The starting design was an antibody Fv modelled against 4a-hydroxytetrahydrobiopterin dehydratase from Winogradskyella. All structures were predicted, and every outcome came from comparing those models rather than from measurement.

Target: MKLDDATIERKLLQFPDWDYYENAIHSEFEFDNFKDCFSAMSRIAFECEAQNHHPNWCNVYNVLKITLSTHDADGVTLKDFKLAEAIEAIVEVEE

Starting design: VH: QVQLQQSGADLVRPGASVKLSCTASGFTYDVQKLHWVKQRPEQGLEWIGRIRIDFESEKYAPKFQDKATLTADTSSNTAYLQLSSLTSEDTAVYYCGRLRRKFSWGQGTTLTVSS VL: DIVMTQSQKLMSTSVGDRVSITCKASQIIKNRLAWYQQKPGQSPKPLIYLVRPIETGVPDRFTGSGSGTDFTLTINNVQSDDLADYFCLQRAWMPFTFGAGTKLELK

Modelled complex:
Amino acid sequence: MKLDDATIERKLLQFPDWDYYENAIHSEFEFDNFKDCFSAMSRIAFECEAQNHHPNWCNVYNVLKITLSTHDADGVTLKDFKLAEAIEAIVEVEE
Amino acid sequence: QVQLQQSGADLVRPGASVKLSCTASGFTYDVQKLHWVKQRPEQGLEWIGRIRIDFESEKYAPKFQDKATLTADTSSNTAYLQLSSLTSEDTAVYYCGRLRRKFSWGQGTTLTVSS
Amino acid sequence: DIVMTQSQKLMSTSVGDRVSITCKASQIIKNRLAWYQQKPGQSPKPLIYLVRPIETGVPDRFTGSGSGTDFTLTINNVQSDDLADYFCLQRAWMPFTFGAGTKLELK
Repeated sequence: MKLDDATIERKLLQFPDWDYYENAIHSEFEFDNFKDCFSAMSRIAFECEAQNHHPNWCNVYNVLKITLSTHDADGVTLKDFKLAEAIEAIVEVEE
Repeated sequence: QVQLQQSGADLVRPGASVKLSCTASGFTYDVQKLHWVKQRPEQGLEWIGRIRIDFESEKYAPKFQDKATLTADTSSNTAYLQLSSLTSEDTAVYYCGRLRRKFSWGQGTTLTVSS
Repeated sequence: DIVMTQSQKLMSTSVGDRVSITCKASQIIKNRLAWYQQKPGQSPKPLIYLVRPIETGVPDRFTGSGSGTDFTLTINNVQSDDLADYFCLQRAWMPFTFGAGTKLELK
């Protein structure tokens, strides 16, 4: 289930705003204002519940930082990329 | 709003190396992904790569992997593009920029490689 | 690499006209398609960032459309200030790639 580094980097070619470091994939997003950022977080939260997979994330004003990894696998799995894809779809509407 | 200030024009010899800079200002250190783009009149725009200033994580276009090195200095909020083994093909205007929703581009740096 | 093709390198127009500039991707890309305007001696200016939404400060006469592989920038009621080079950028897949540009000039 845990992906090796080469596979992660290949998948990241389709996730250009995400980086792999510290055993996780990371991105950050900037919105026009806090309301848009929080709205995106709310929609992401519903998607997290639907997938039963949750990020480590932080919000300061209009900036949302997201870290994805799979604790049970001690690394990055396909679940992290599936959630990243859904996050990107939500953010492009709200961003 | 982020503003990008690039280093000044440079004239260098073939075979040398050069280091171009791009300093971000305006606020929000936490969201600083800077891209580098090469522009030549006949060849158009070419994406070189990008780097995160807050954590040096680099991505390169395959064409530039052996030509360009991206680095950053978080304390000065500055990204650098180093170009090695310069040839006349490296004569171009080089831009740094943000290539996501809130786009901004630096003013460009003209590099001339001449013997 | 995804090739972005702008089939017309030069378009001649008149003030008040409607022009459409096209950009075709060599494979299906997500909606990660942007349009830029560039005048001589200047940095590129962003116009459109996700096929359709215009950037802040861009006149409403600029519109974007398209999906899949075929994308269009339309300029309604062309003004003399719109005479420039226009190019597309895809950032769905690395490496990011640009169209070669379409120059808009006045008849």

Binder residues carry the prefix H: (heavy) or L: (light), target residues carry none, and numbering is sequential along each chain.

The Fv presented a largely basic face to an acidic surface. In CDR-H3, H:Arg100 paired with Asp17, Glu88 and Glu95, while H:Arg101 and H:Lys102 met Asp32. CDR-H1 and CDR-H2 lay against the strands bearing Asp19, Tyr21 and Glu28. CDR-L1 reached the helical Glu88 and Glu92, and CDR-L3 covered Leu13, Gln14 and Pro16.

## Variant 1

H:Lys33→Asn + H:Arg100→Gly + L:Val51→Ala scored far below the starting design. In CDR-H1, lysine had hydrogen-bonded to Ser27 and the Asp17 backbone, whereas the shorter asparagine only grazed Asp17. Glycine surrendered the arginine's salt bridges and its packing against Phe29, and H:Arg101 lost Asp32. L:51 made no steady contact either way, so the heavy-chain losses were the likelier cause.

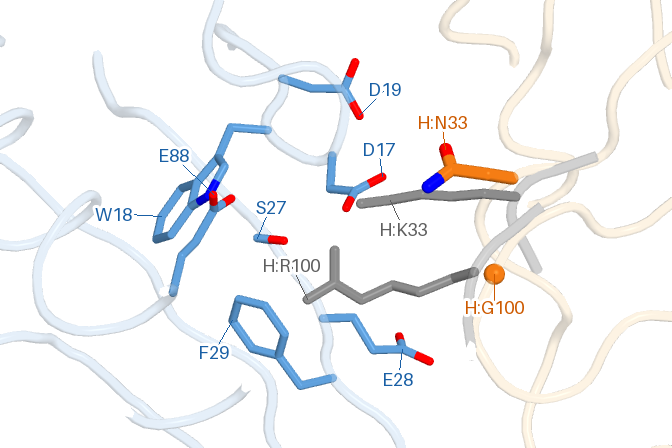
H:Arg100→Gly and H:Lys33→Asn near Asp17, Ser27 and Glu88, with old side chains gray, new ones orange and target residues blue. Here and below, any dashes link polar atoms that lie close in one sampled model; a bond that most other predictions lack is treated as absent in the text.

## Variant 2

H:Val31→Ile + H:Lys59→Gly + L:Arg32→Tyr was also strongly disfavored by the calculation. Isoleucine lost valine's contact with Glu28, glycine removed a CDR-H2 salt bridge to Glu9, and tyrosine merely brushed Glu88 where arginine had paired with Glu88 and Glu92. The damage could not be assigned to any one mutation.

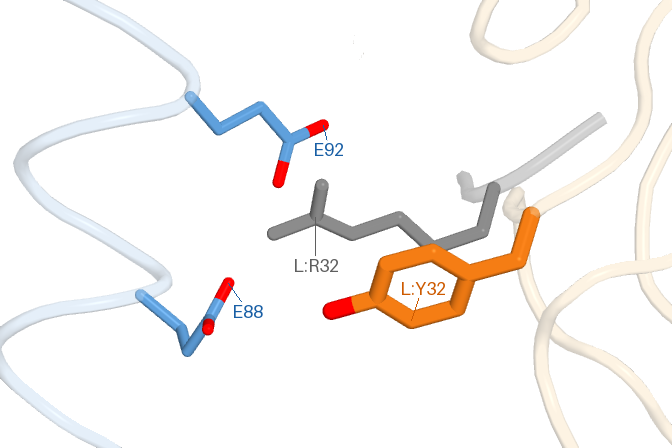
L:Arg32→Tyr beside Glu88 and Glu92.

## Variant 3

H:Thr28→Ser + H:Lys33→Asn + H:Arg98→Asn scored below the start. Asparagine again failed to reproduce the hydrogen bonds of H:Lys33, and CDR-H3 gave up the salt bridge from H:Arg98 to Glu30. Serine's faint touch on Glu30 apparently offered little compensation.

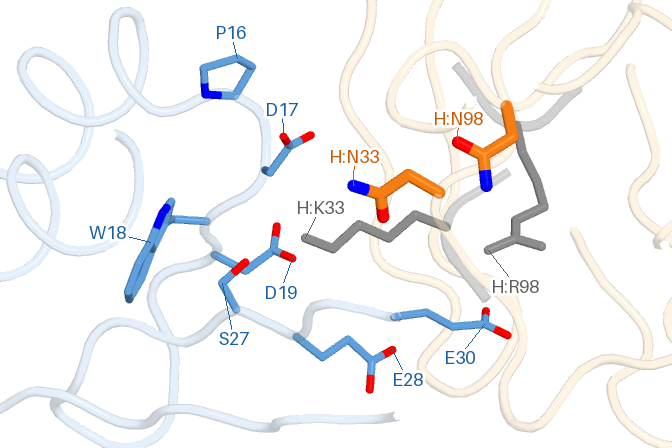
H:Lys33→Asn and H:Arg98→Asn near Asp17, Ser27 and Glu30.

## Variant 4

H:Asp30→Glu + L:Arg32→Phe + L:Arg91→Tyr came out level with the start, which remained the working design. H:30 stayed clear of the target. Phenylalanine replaced the bridges to Glu88 and Glu92 with packing against Glu92, and tyrosine dropped a CDR-L3 bridge to Asp17. New contacts, including one from H:Lys33 to the Glu28 backbone, may have offset this. Neither light-chain arginine appeared indispensable.

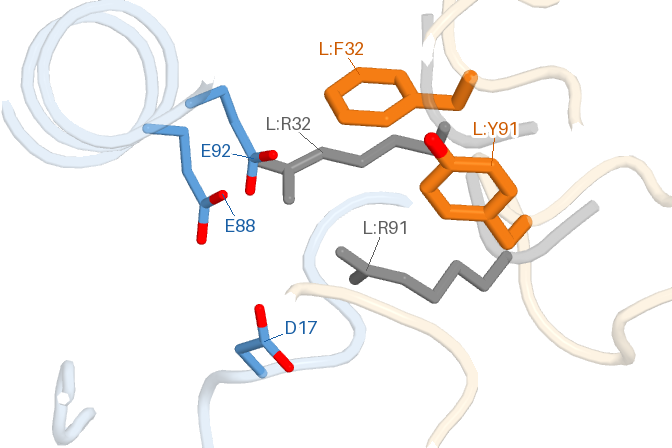
L:Arg32→Phe and L:Arg91→Tyr with Asp17, Glu88 and Glu92.

## Variant 5

H:Thr28→Asn + H:Ser57→Pro + L:Met94→Val scored above the start and became the working design. In CDR-H2, proline exchanged serine's hydrogen bond to Asp19 for packing, and nearby H:Lys59 gained contacts with Pro16 and the Trp18 backbone. Proline's restricted backbone may have steadied this loop. Valine preserved methionine's backbone hydrogen bond to Leu13 and its nonpolar contacts with Leu13 and Pro16, while H:Asn28 made no steady contact.

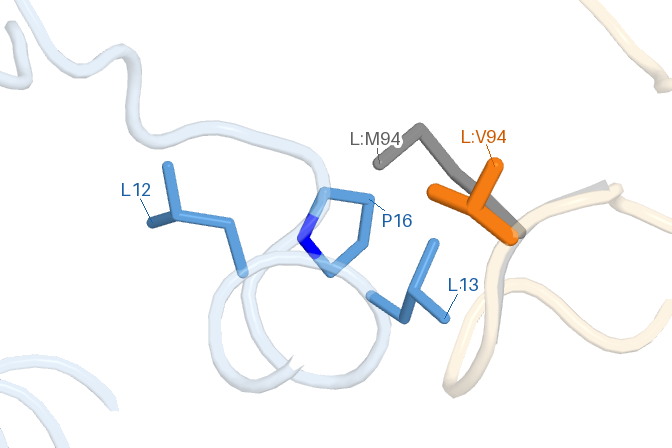
L:Met94→Val against Leu13 and Pro16.

## Variant 6

H:Arg52→Pro + H:Pro57→Gly + L:Val94→Ala fell below the working design. Proline at H:52 abandoned the arginine's packing and salt bridge with Glu28, glycine hardly reached Asp19, and alanine held Leu13 but not Pro16. H:Lys59 also left Pro16. Thinner packing plausibly outweighed the salt bridges gained elsewhere.

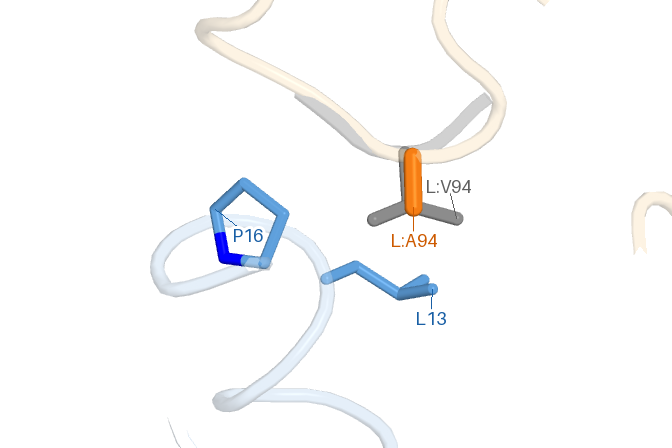
L:Val94→Ala beside Leu13 and Pro16.

## Variant 7

The calculation disfavored H:Arg50→Ser + H:Phe55→Tyr + L:Tyr49→Trp. The CDR-H2 arginine had bound Asp19 and the Pro16 backbone, and serine reached neither. Tyrosine lost phenylalanine's contact with Tyr21. The framework tryptophan settled against Glu92, but the pose shifted, suggesting that the altered CDR-H2 residues had helped position the Fv.

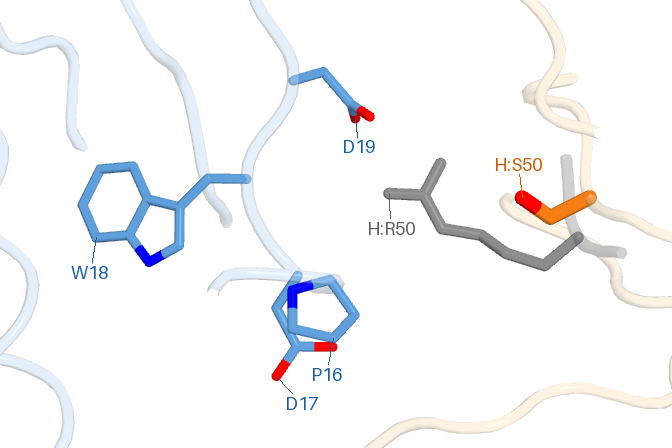
H:Arg50→Ser near Pro16 and Asp19.

## Variant 8

H:Lys33→His + H:Asp54→Glu + H:Phe55→His scored below the working design. H:His33 stayed against Asp17 and hydrogen-bonded to Asp19, but lost lysine's bonds to Ser27 and the Asp17 backbone. H:Glu54 escaped aspartate's like-charge approach to Glu28 without finding a partner, and H:His55 left Tyr21 to bond with Glu28. The salt bridge from H:Arg52 to Glu28 disappeared too.

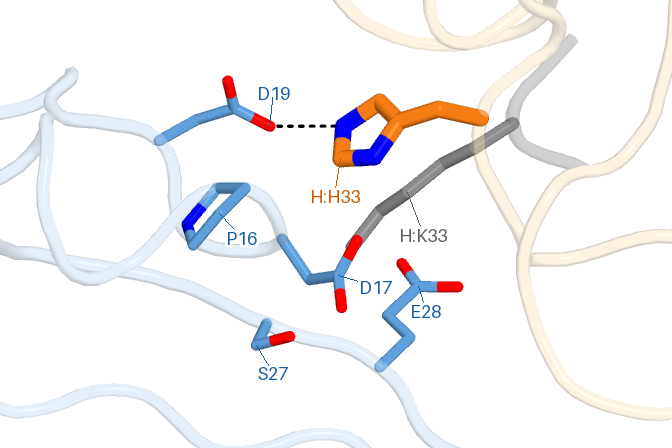
H:Lys33→His among Asp17, Asp19 and Ser27.

## Variant 9

H:Arg52→Gln + H:Asp54→Glu + H:Phe55→His was favored by the calculation and became the new working design. Glutamine kept arginine's packing against Glu28 without the charge. H:Glu54 traded repulsion near Glu28 for a salt bridge to Lys65, H:His55 retained the ring contact with Tyr21, and H:Asn28 now hydrogen-bonded to Glu30 and Asn62. The same mutations at H:54 and H:55 had appeared in variant 8, so their value seemed to depend on retaining H:Lys33, introducing H:Gln52, or both.

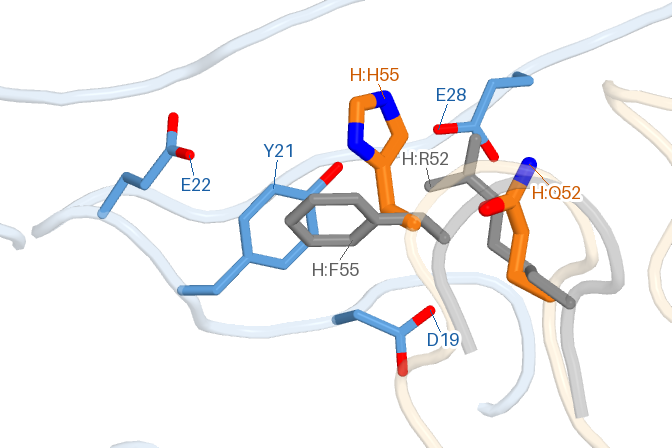
H:Arg52→Gln and H:Phe55→His near Tyr21 and Glu28.

## Variant 10

L:Lys30→Asp + L:Ile54→Arg + L:Trp93→Leu scored far below this working design. The charge reversal in CDR-L1 broke a salt bridge to Glu85, and H:Asn28 lost Glu30 and Asn62. Leucine still contacted Leu13 and Gln14, though with a smaller side chain than tryptophan, and L:54 remained off the interface. Placing aspartate near an acidic helix was a plausible liability.

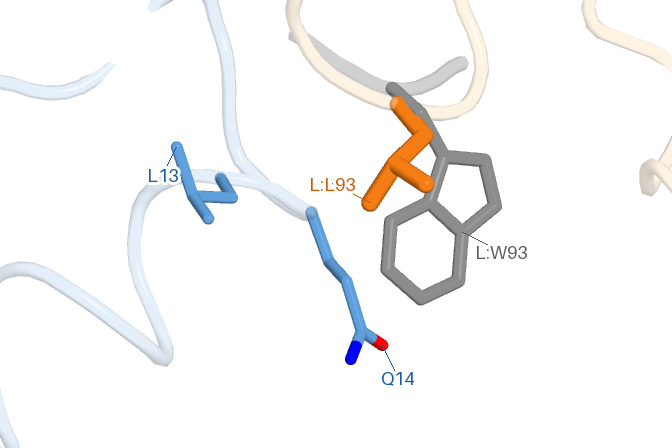
L:Trp93→Leu against Leu13 and Gln14.

## Variant 11

H:Gln32→Asn + H:Lys33→Asn + H:Arg101→Asn was heavily disfavored. The model could not place the Fv reliably, so no new contacts could be read. The original residues had bound Glu30 (H:Gln32), Asp17, Ser27 and Glu28 (H:Lys33), and Asp32 and Glu95 (H:Arg101). Shortening them together probably removed too much anchoring.

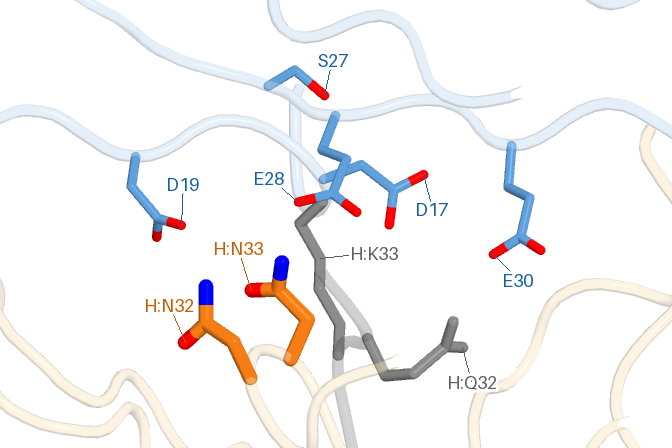
H:Lys33→Asn and H:Gln32→Asn with Asp17, Ser27, Glu28 and Glu30.

## Variant 12

H:Gln32→His + H:Arg101→Ile + L:Leu50→His scored well below the working design. H:His32 lost the hydrogen bond to Glu30, while L:His50 rested against Glu92 as leucine had. Isoleucine still touched Glu95, but its hydrocarbon side chain could neither pair with Asp32 nor bond to the Glu95 backbone. Packing alone seemed insufficient there.

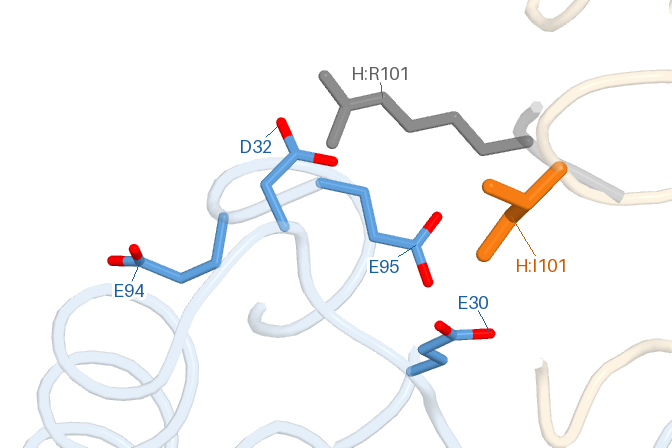
H:Arg101→Ile near Asp32 and Glu95.

## Variant 13

The calculation strongly disfavored H:Asp30→Asn + H:Glu54→Arg + H:Arg100→Ser. H:30 lost only a marginal contact with Lys65. H:Arg54 bridged to Glu28 but brought positive charge close to Lys65, its predecessor's partner. Serine, like glycine earlier, lost all the contacts of H:Arg100, suggesting that this acidic cluster called for both length and charge.

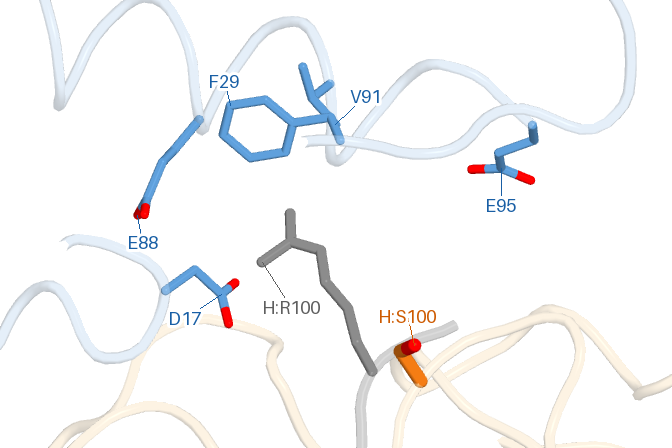
H:Arg100→Ser amid Asp17, Phe29, Glu88 and Glu95.

## Variant 14

H:Arg101→Asn + L:Arg32→Lys + L:Trp93→Leu scored far below the working design. Asparagine bonded to the Glu30 backbone instead of holding Asp32 and Glu95. Lysine kept Glu92 but not Glu88, and leucine retained tryptophan's partners. Since variant 4 had tolerated losing L:Arg32, suspicion fell more on H:101, although L:93 could have contributed.

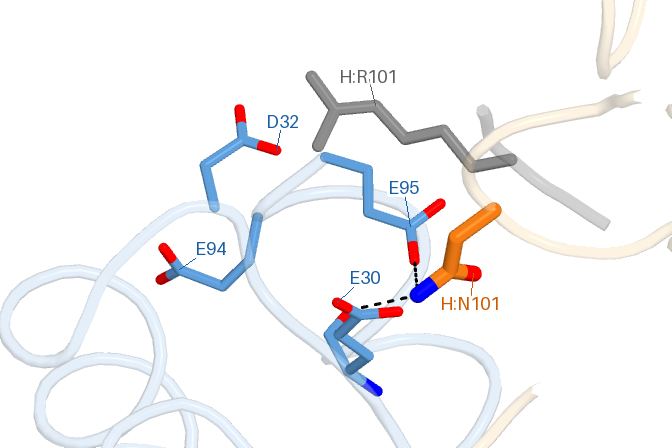
H:Arg101→Asn near Glu30, Asp32 and Glu95.

## Variant 15

H:Gln32→Asn + H:Arg101→Asn + L:Lys30→Asp was sharply disfavored as well. H:Asn32 preserved the hydrogen bond to Glu30, but H:Asn101 and L:Asp30 made no steady contacts, and the pose moved. Losing the salt bridges to Asp32 and Glu85 probably loosened both chains' hold.

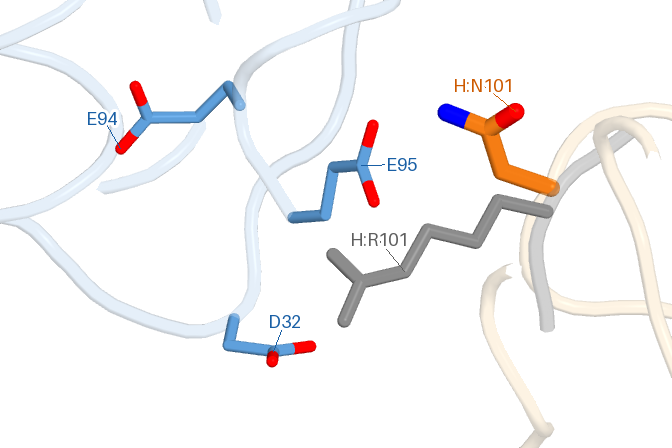
H:Arg101→Asn with Asp32, Glu94 and Glu95.

## Variant 16

H:Val31→Tyr + H:Arg50→Ser + L:Val94→Thr scored far below the working design. Tyrosine kept Glu28 and reached Asp19 and Lys65, but left Val63. Serine again forfeited Asp19 and the Pro16 backbone, and the more polar threonine kept only the backbone bond to Leu13. The pose shifted, and the new tyrosine contacts apparently could not compensate.

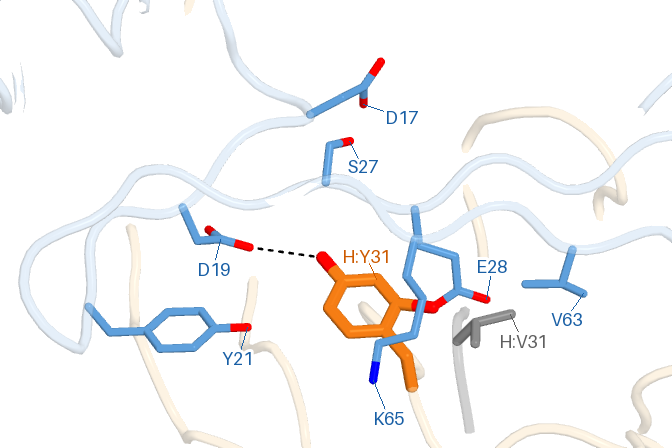
H:Val31→Tyr near Asp19, Glu28, Val63 and Lys65.

## The final design

Variant 9 was the best overall, scoring far above the start with a confidently predicted interface. It carried H:Thr28→Asn + H:Arg52→Gln + H:Asp54→Glu + H:Phe55→His + H:Ser57→Pro + L:Met94→Val.

Final design: VH: QVQLQQSGADLVRPGASVKLSCTASGFNYDVQKLHWVKQRPEQGLEWIGRIQIEHEPEKYAPKFQDKATLTADTSSNTAYLQLSSLTSEDTAVYYCGRLRRKFSWGQGTTLTVSS VL: DIVMTQSQKLMSTSVGDRVSITCKASQIIKNRLAWYQQKPGQSPKPLIYLVRPIETGVPDRFTGSGSGTDFTLTINNVQSDDLADYFCLQRAWVPFTFGAGTKLELK

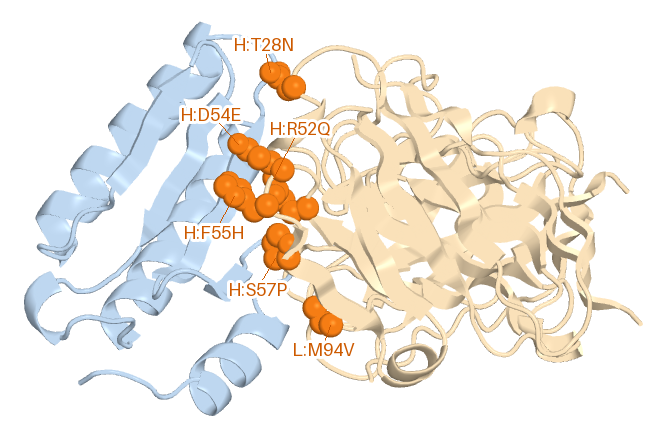
The final complex, with the target pale blue, the binder pale orange and side chains that differ from the start as orange spheres.

Because mutations were always tested in groups, the preferences at individual positions remained inferences. The predictions favored long basic side chains facing the target's acids: H:Arg100 at Asp17, Glu88 and Glu95, H:Arg101 at Asp32, H:Arg50 at Asp19, H:Lys33 at Asp17 and Glu28, and probably L:Lys30 at Glu85. Every variant that replaced one of these scored lower.

Positive charge was not favored everywhere. The best model had glutamate at H:54 facing Lys65, neutral glutamine at H:52 against Glu28, and amides at H:28 and H:32 bonding to Glu30. Its packing came from a ring at H:55 against Tyr21, proline at H:57, valine at H:31, and L:Trp93 and L:Val94 over the Leu13 to Pro16 patch. The calculations argued against shortening or neutralizing the basic anchors, placing like charges near Glu85 or Lys65, and making L:94 smaller or more polar than valine.